The target is the ribonuclease P protein component from Gloeobacterales.

Target sequence: MLPKCHRLRRHRDFEQVHRRGRRHSTARLHLLILRDDGGASRIGITTSRKVGNAVRRNRWRRLIRESLREVLPKIAPGYKIVVVVRSQPQEAEVPAYLEVRAEVHSLLLTSGVLAEGSTGA

Starting nanobody, numbered sequentially along the chain: QLQLVESGGGLVQAGGSMRLSCAASGSISDYLMGWHRQAPGKQRELVAAIVRGYTSYDDSVKGRFTISRDNTKNTVYLQMNSLKVEDTAVYYCARLGVGTDDTTYYWGQGTQVTVSS

Predicted starting complex, target first:
């Protein structure tokens, strides 16, 4: 689980980010970013029934959450962030963790909310 | 259409080293680039990825493989050291999408790496 101060929980906050947030995308994910206050950035994850059954959706959420935990201290403060899993072909498997992590981290880097010059390993 | 062409594969003894290259027909700046591999009878798996200065590796290759790139040559490299028989696979270069506009995945045709004991 992400620390409480980094969780986006309220339905109204998700609606606000979906409505007003800036979008960055891969084939599998949208990253939606909305400026907020100067506090810690809050992050939510959404999946829809178009992603798959409950088992598949929970697996997506777990992998994304874990990838976020790896870089959480480097995420710039002052944002509401939503990671959206895009619709998937009916028979597509959930990707391996490294693949999910690479897409999540690349979205955070290219959108500017992850500090530039950071090196992963 | 972007084209990716891998080279540098071949036969190598266990414990040896090999460097793979992936030449792109267009820009790779600001894109997530990756090396995947597919061993016989197994699914293709990502082993290393790079975007800007950020790199990540599968645990099975961490400390042995290094991904790097030269944006001026539109080329991605995979330096493979301390090779094991388990590293035997066809290695594929990919541009995995990223950014606001182009989310298409592009794949090379692959290069065979065979590690003999």
């Amino acid at each position: 689980m992400l620390p409480k101060c980094h969780r986006l929980r309220r339905h109204r906050d998700f609606e606000q980010v979906h409505r007003r947030g800036r979008r960055h995308s891969t084939a599998r994910l949208h990253l939606l970013i909305l400026r907020d206050d100067g506090g810690a950035s809050r992050i939510g994850i959404t999946t829809s029934r178009k992603v798959g059954n409950a088992v598949r959706r929970n697996r997506w959420r777990r992998l994304i959450r874990e990838s976020l935990r790896e870089v959480l201290p480097k995420i710039a403060p002052g944002y509401k962030i939503v990671v959206v899993v895009r619709s998937q072909p009916q028979e597509a498997e959930v990707p391996a963790y490294l693949e999910v992590r690479a897409e999540v981290h690349s979205l955070l880097l290219t959108s500017g909310v992850l500090a530039e010059g950071s090196t992963g390993a | 259409q972007l084209q990716l062409v891998e080279s540098g594969g071949g036969l190598v003894q266990a414990g040896g080293s090999m460097r793979l290259s992936c030449a792109a027909s267009g820009s790779i700046s600001d894109y997530l680039m990756g090396w995947h591999r597919q061993a016989p009878g197994k699914q293709r798996e990502l082993v290393a990825a790079i975007v800007r200065g950020y790199t990540s590796y599968d645990d099975s290759v961490k400390g042995r493989f290094t991904i790097s790139r030269d944006n001026t040559k539109n080329t991605v490299y995979l330096q493979m050291n301390s090779l094991k028989v388990e590293d035997t696979a066809v290695y594929y270069c990919a541009r995995l999408g990223v950014g606001t506009d182009d989310t298409t995945y592009y794949w090379g045709q692959g290069t065979q790496v065979t590690v003999s004991s």

All structures and binding outcomes here are computed predictions, with no measurements behind them.

Q: Binder Gly53, in CDR2, only grazes target Thr119. Suppose G53S is introduced: what happens to predicted binding?

A: It improves, and this variant becomes the baseline. Ser53 forms a hydrogen bond with target Glu116, which probably helps secure the loop at little cost in space.

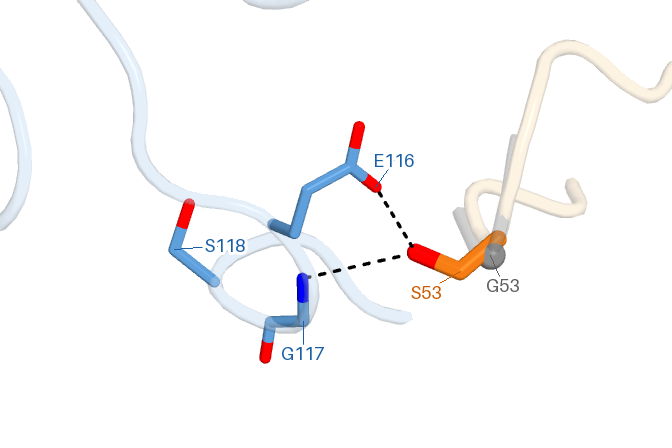
G53S beside target Glu116, Gly117 and Ser118, with the old residue in gray, the new in orange and the target in blue. The close-ups each come from a single predicted structure, whose polar contacts are dashed; the discussion ignores those that don't recur across predictions.

Q: Binder Leu96, in CDR3, brushes target Thr26 and Ala27. Which way does predicted affinity move with L96R?

A: Sharply downward, so Leu96 stays. The variant has no reliable bound structure. A long, charged side chain may be hard to accommodate where a hydrophobic one sits at the base of the loop.

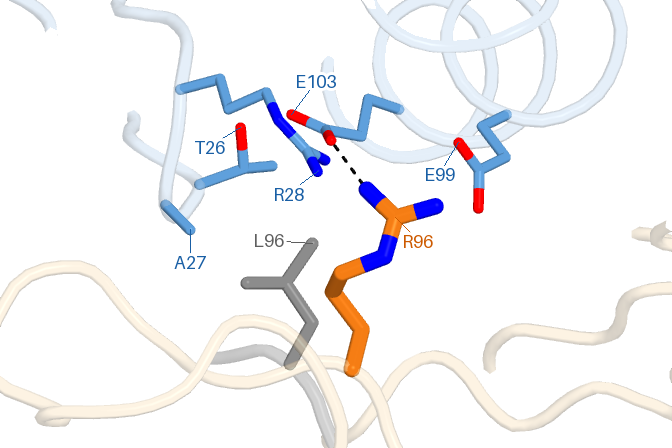
L96R with target Thr26, Ala27, Arg28, Glu99 and Glu103.

Q: Binder Asp30, in CDR1, has only a glancing contact with target Thr110. Is the D30T variant predicted to bind more strongly than the baseline?

A: No, far more weakly, and the mutation is dropped. No convincing complex emerges, a result that the slight original contact does not explain.

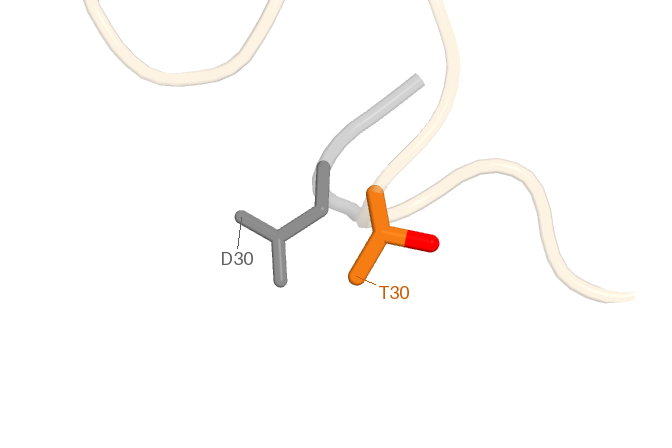
D30T, with no target residue near enough to be drawn.

Q: In the binder, CDR1's Leu32 rests against target Ala102, Glu103 and Ser106. CDR2's Tyr54 hydrogen-bonds to target His105 and touches Thr119, while CDR3's Val98 meets target Ser106 and Thr110. Is combining L32H, Y54Q and V98Y bad news for binding?

A: Yes, predicted binding suffers badly, and the baseline stands. The binder cannot be placed with confidence. Added polarity at 32, a lost ring at 54 or extra bulk at 98 could each disturb the fit against the target helix, and this step cannot separate them.

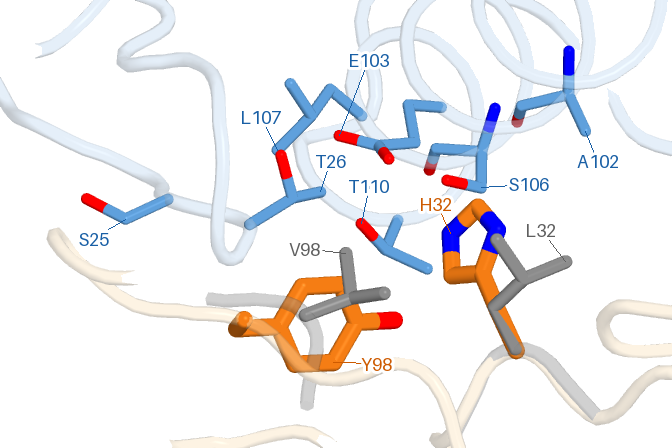
L32H and V98Y laid onto the baseline pose, near target Thr26, Ala102, Glu103, Ser106 and Thr110.

Q: Binder Arg52, in CDR2, makes a salt bridge with target Glu116, hydrogen-bonds to the Leu109 backbone and touches Thr110. Binder Tyr54 lies against target His105 and Thr119. Suppose R52Y and Y54A are introduced together: what happens?

A: Binding is expected to weaken greatly, so neither is kept. No dependable pose is found. Removing two sets of CDR2 contacts with nothing to compensate may be the cause, though neither mutation can be blamed individually.

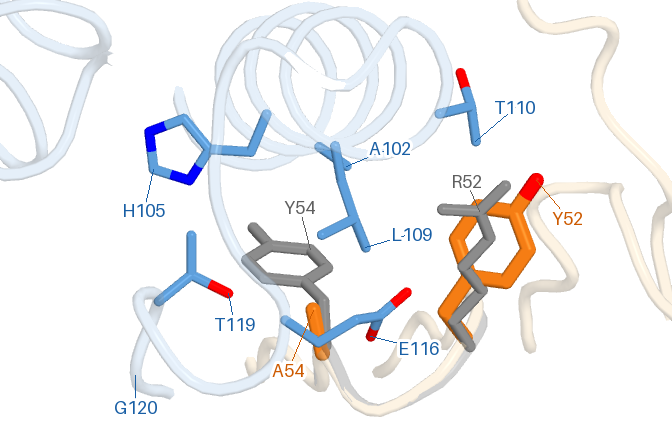
R52Y and Y54A laid onto the baseline pose, near target His105, Leu109, Thr110 and Glu116.

Q: Binder Gly99, in CDR3, shares a backbone-to-backbone hydrogen bond with Ser25 in a target strand. Which direction does modelled affinity take with G99P?

A: Steeply downward, and Gly99 remains. The bound arrangement becomes uncertain. Proline lacks an amide hydrogen and restricts the backbone, so it plausibly prevents the loop from pairing with the strand.

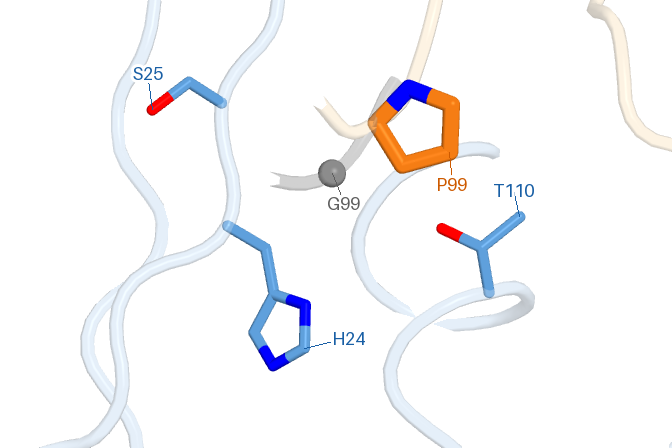
G99P with target His24, Ser25 and Thr110.

Q: Binder Ser56, in CDR2, hydrogen-bonds to target Arg101, and binder Gly99 pairs with target Ser25. Is a variant with S56K and G99M a stronger binder than the baseline?

A: No, it is predicted to be much weaker and is set aside, with no trustworthy structure to inspect. Lysine could be repelled by target Arg101, and methionine could crowd a spot suited to glycine. Either or both may matter.

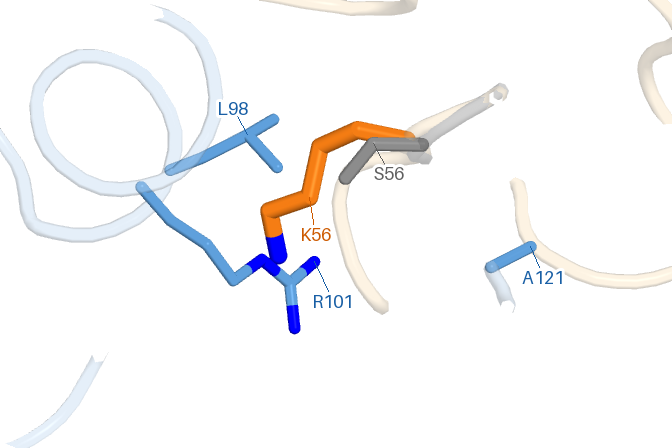
S56K laid onto the baseline pose, near target Leu98, Arg101 and Ala121.

Q: Binder Ser53 bonds to target Glu116, and binder Val98 sits against target Ser106 and Thr110. Frankly, do S53G and V98F spell trouble?

A: Yes, computed binding falls a long way, and both are discarded. The variant finds no clear pose. Since S53G merely restores the starting residue, suspicion falls on Phe98, whose ring may be too large for the space valine occupies.

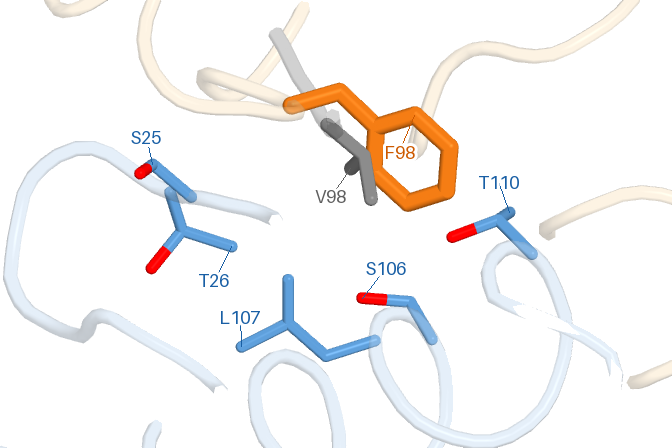
V98F laid onto the baseline pose, near target Ser25, Thr26, Ser106, Leu107 and Thr110.

Q: Binder Asp30 skims target Thr110. Binder Tyr105, in CDR3, lies against target Ala27 and Arg28 and hydrogen-bonds to Arg28 and Glu103. Suppose D30G and Y105N are introduced: what happens to binding?

A: It is predicted to improve greatly, and both mutations join Ser53 in the baseline. Gly30 still only skims target Thr110, and Asn105 scarcely reaches target Ala27, so the contacts do not explain the gain. Smaller residues may let the loops settle more comfortably, but the credit belongs to the pair.

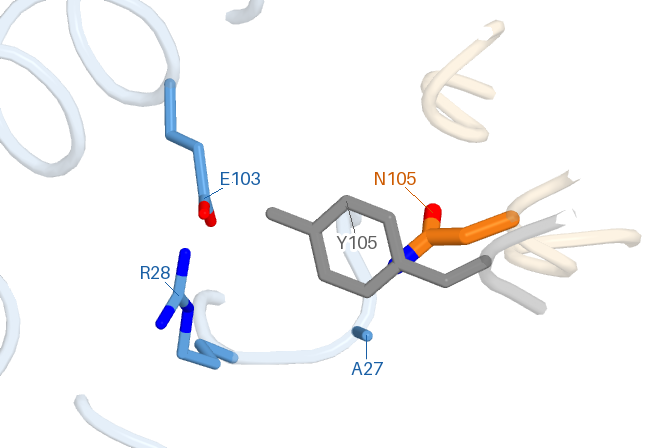
Y105N with target Ala27, Arg28 and Glu103.

Q: Binder Tyr57, in CDR2, now just reaches target Leu98, and binder Thr100, in CDR3, leans on target His24. Where does predicted affinity go with Y57I and T100H?

A: Essentially nowhere, so the baseline is unchanged. Ile57 keeps the faint contact with target Leu98, and His100 makes a backbone hydrogen bond to target Arg23. Binder Ser53 and Ser56 regain hydrogen bonds that the current baseline lacks, to target Glu116 and Arg101 respectively, while binder Val98 loses its packing against target Thr26. These changes may roughly cancel.

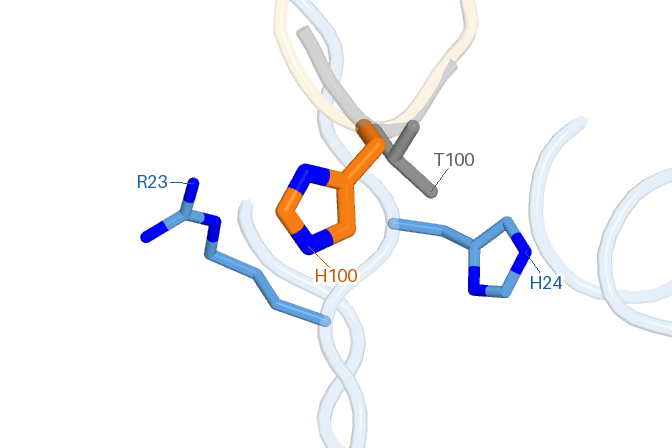
T100H with target Arg23 and His24.

Q: Binder Val51, in CDR2, nestles against target Ser106. Is the V51Y variant expected to bind more strongly than the baseline?

A: No, more weakly, and Val51 is retained. Tyr51 contacts target Ser106, Leu109 and Thr110 and hydrogen-bonds to Thr110. Those added contacts do not account for the decline; perhaps fitting a large ring against the helix costs more than it returns.

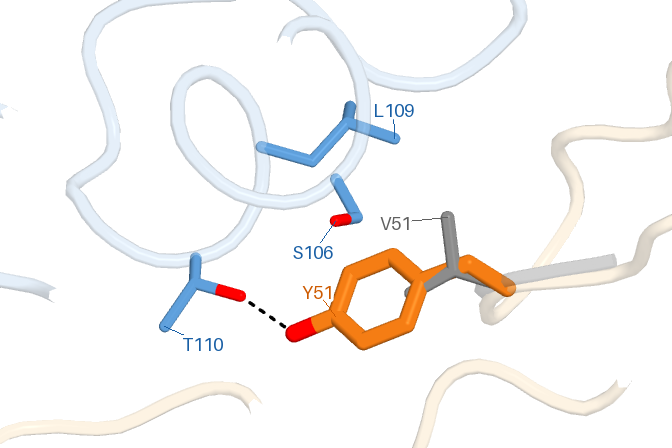
V51Y with target Ser106, Leu109 and Thr110.

Q: In CDR2, binder Arg52 holds target Glu116 and the Leu109 backbone. Binder Tyr54 bonds to target His105 and touches Leu109 and Gly120, while binder Ser56 lightly meets target Leu98, Arg101 and Ala102. Are R52G, Y54L and S56Y together bad news?

A: No, good news: predicted binding rises, and all three enter the baseline. Gly52 and Leu54 make only marginal contact, but Tyr56 lies along target Arg101, Ala102 and His105 and hydrogen-bonds to His105. Binder Val51 also gains packing against target Leu109. The new ring seems to take over Tyr54's role on the helix, which could explain why changes at 52 and 54 are tolerated this time, although S56Y is not tested alone.

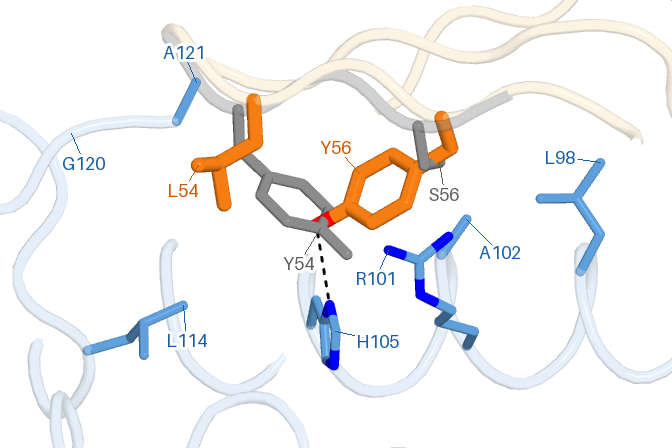
Y54L and S56Y with target Leu98, Arg101, Ala102, His105 and Leu114.

Q: Binder Leu32, in CDR1, presses against target Ala102 and Ser106. Suppose L32I is introduced: how does binding respond?

A: It is predicted to weaken, so Leu32 stays. Ile32 keeps the contact with target Ser106 but trades Ala102 for Glu103. As the two side chains are equal in size and both hydrophobic, the position of the branch probably makes the difference.

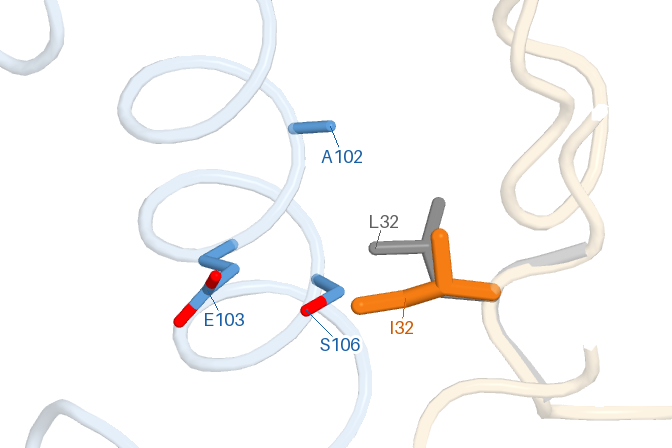
L32I with target Ala102, Glu103 and Ser106.

Q: Binder Val51 contacts target Ser106 and Leu109, and binder Gly52 grazes target Leu109 and Glu116. Binder Val98 is tucked among target Thr26, Ser106, Leu107 and Thr110. Which way does computed affinity move with V51Y, G52S and V98T?

A: Far downward, and none is carried forward. Tyr51 again bonds to target Thr110, Ser52 has no consistent partner, and Thr98 only brushes target Ser25 and Thr26. V51Y is already unfavorable alone, and putting a hydroxyl into Val98's partly hydrophobic niche may add to the damage.

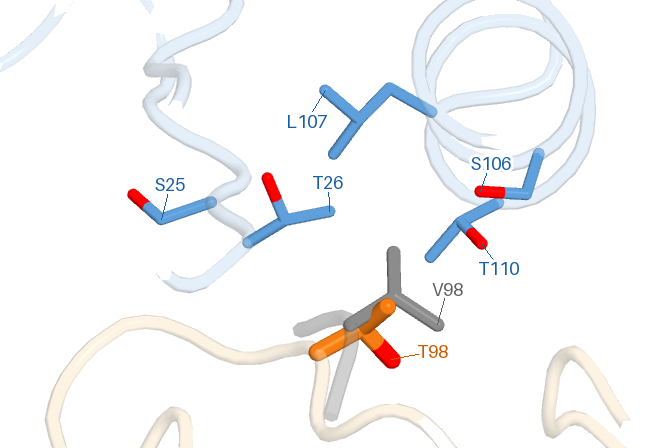
V98T with target Ser25, Thr26, Ser106, Leu107 and Thr110.

Q: Binder Tyr56 covers target Arg101, Ala102 and His105. In CDR3, binder Val98 sits between target Thr26 and the helix, and binder Thr103 rests on target Ser25 and Thr26. Do Y56D, V98I and T103N make a stronger binder than the baseline?

A: No, a much weaker one is predicted, and the baseline holds. Asp56 touches target Leu98 and forms a salt bridge with Arg101, but gives up His105. Ile98 makes only light contacts, Asn103 has no steady ones, and binder Thr100 loses target His24. The new charge pair apparently cannot offset so much lost packing.

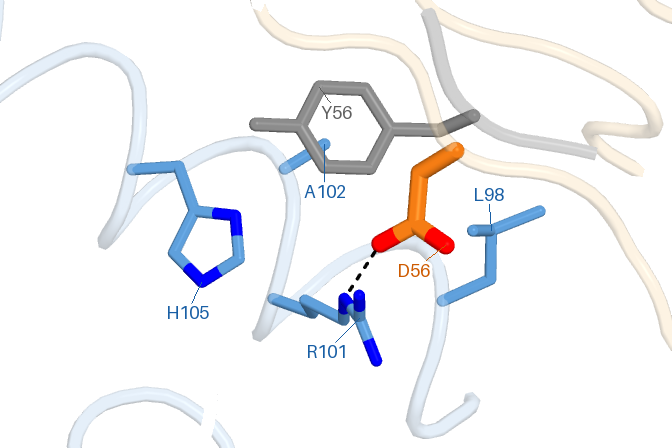
Y56D with target Leu98, Arg101, Ala102 and His105.

Q: Binder Thr100, in CDR3, sits against His24 on the target strand. Plainly put, is T100L bad news?

A: Yes, modelled binding suffers greatly, so Thr100 stays. The binder shifts: Leu100 makes a backbone hydrogen bond to target Lys74 and leans on His105, while binder Val98 leaves target Thr26. The larger, more hydrophobic side chain may favor another surface and draw CDR3 away from the strand.

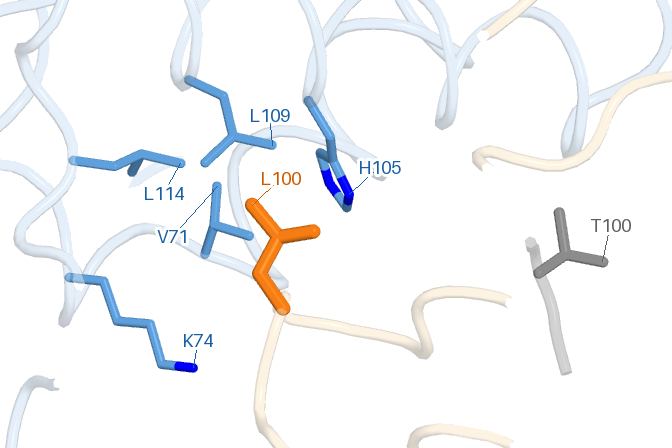
T100L, with the baseline binder laid onto the new pose, near target Val71, Lys74, His105, Leu109 and Leu114.

The best design carries D30G, R52G, G53S, Y54L, S56Y and Y105N. It is predicted to bind far better than the start, and its interface is modelled with confidence.

Final sequence: QLQLVESGGGLVQAGGSMRLSCAASGSISGYLMGWHRQAPGKQRELVAAIVGSLTYYDDSVKGRFTISRDNTKNTVYLQMNSLKVEDTAVYYCARLGVGTDDTTNYWGQGTQVTVSS

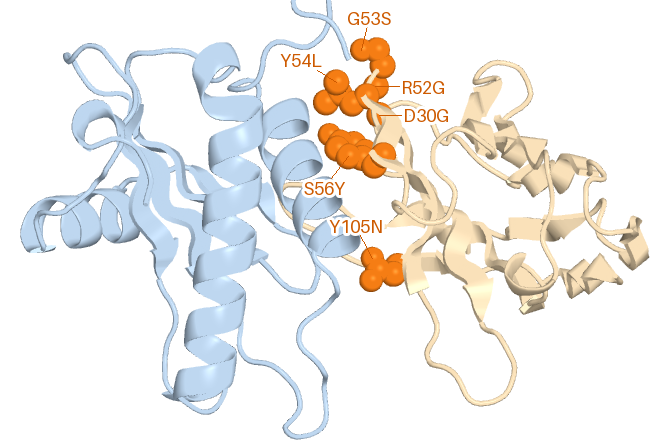
The whole final complex, with the target in pale blue, the binder in pale orange and side chains that differ from the start as orange spheres.

The predictions favor a binder that fits closely against both the target helix spanning Leu98 to Thr110 and the neighboring strand and loop at His24 to Thr26. On the helix, they favor modest hydrophobic side chains of a particular shape: binder Leu32 against target Ala102 and Ser106, binder Val51 against target Ser106 and Leu109, and binder Val98 bridging the helix and target Thr26. Every baseline also has a CDR2 tyrosine hydrogen-bonded to target His105, supplied by position 56 in the best design. Binder Ser53 adds a backbone hydrogen bond to target Glu116, and framework Leu46, never varied, covers target Leu98 and Glu99.

Along the strand, the favored arrangement is binder Gly99 for backbone pairing with target Ser25, supported by the compact binder residues Thr100 and Thr103. Binder Gly30 and Asn105 are favored as a pair despite making little contact.

The predictions argue against binder Thr30, Ile32, Tyr51, Arg96, Pro99 and Leu100, each unfavorable as a single mutation. Every replacement of Val98 also fares poorly, though always alongside other mutations. Overall, they reward a snug fit more consistently than an extra hydrogen bond or salt bridge.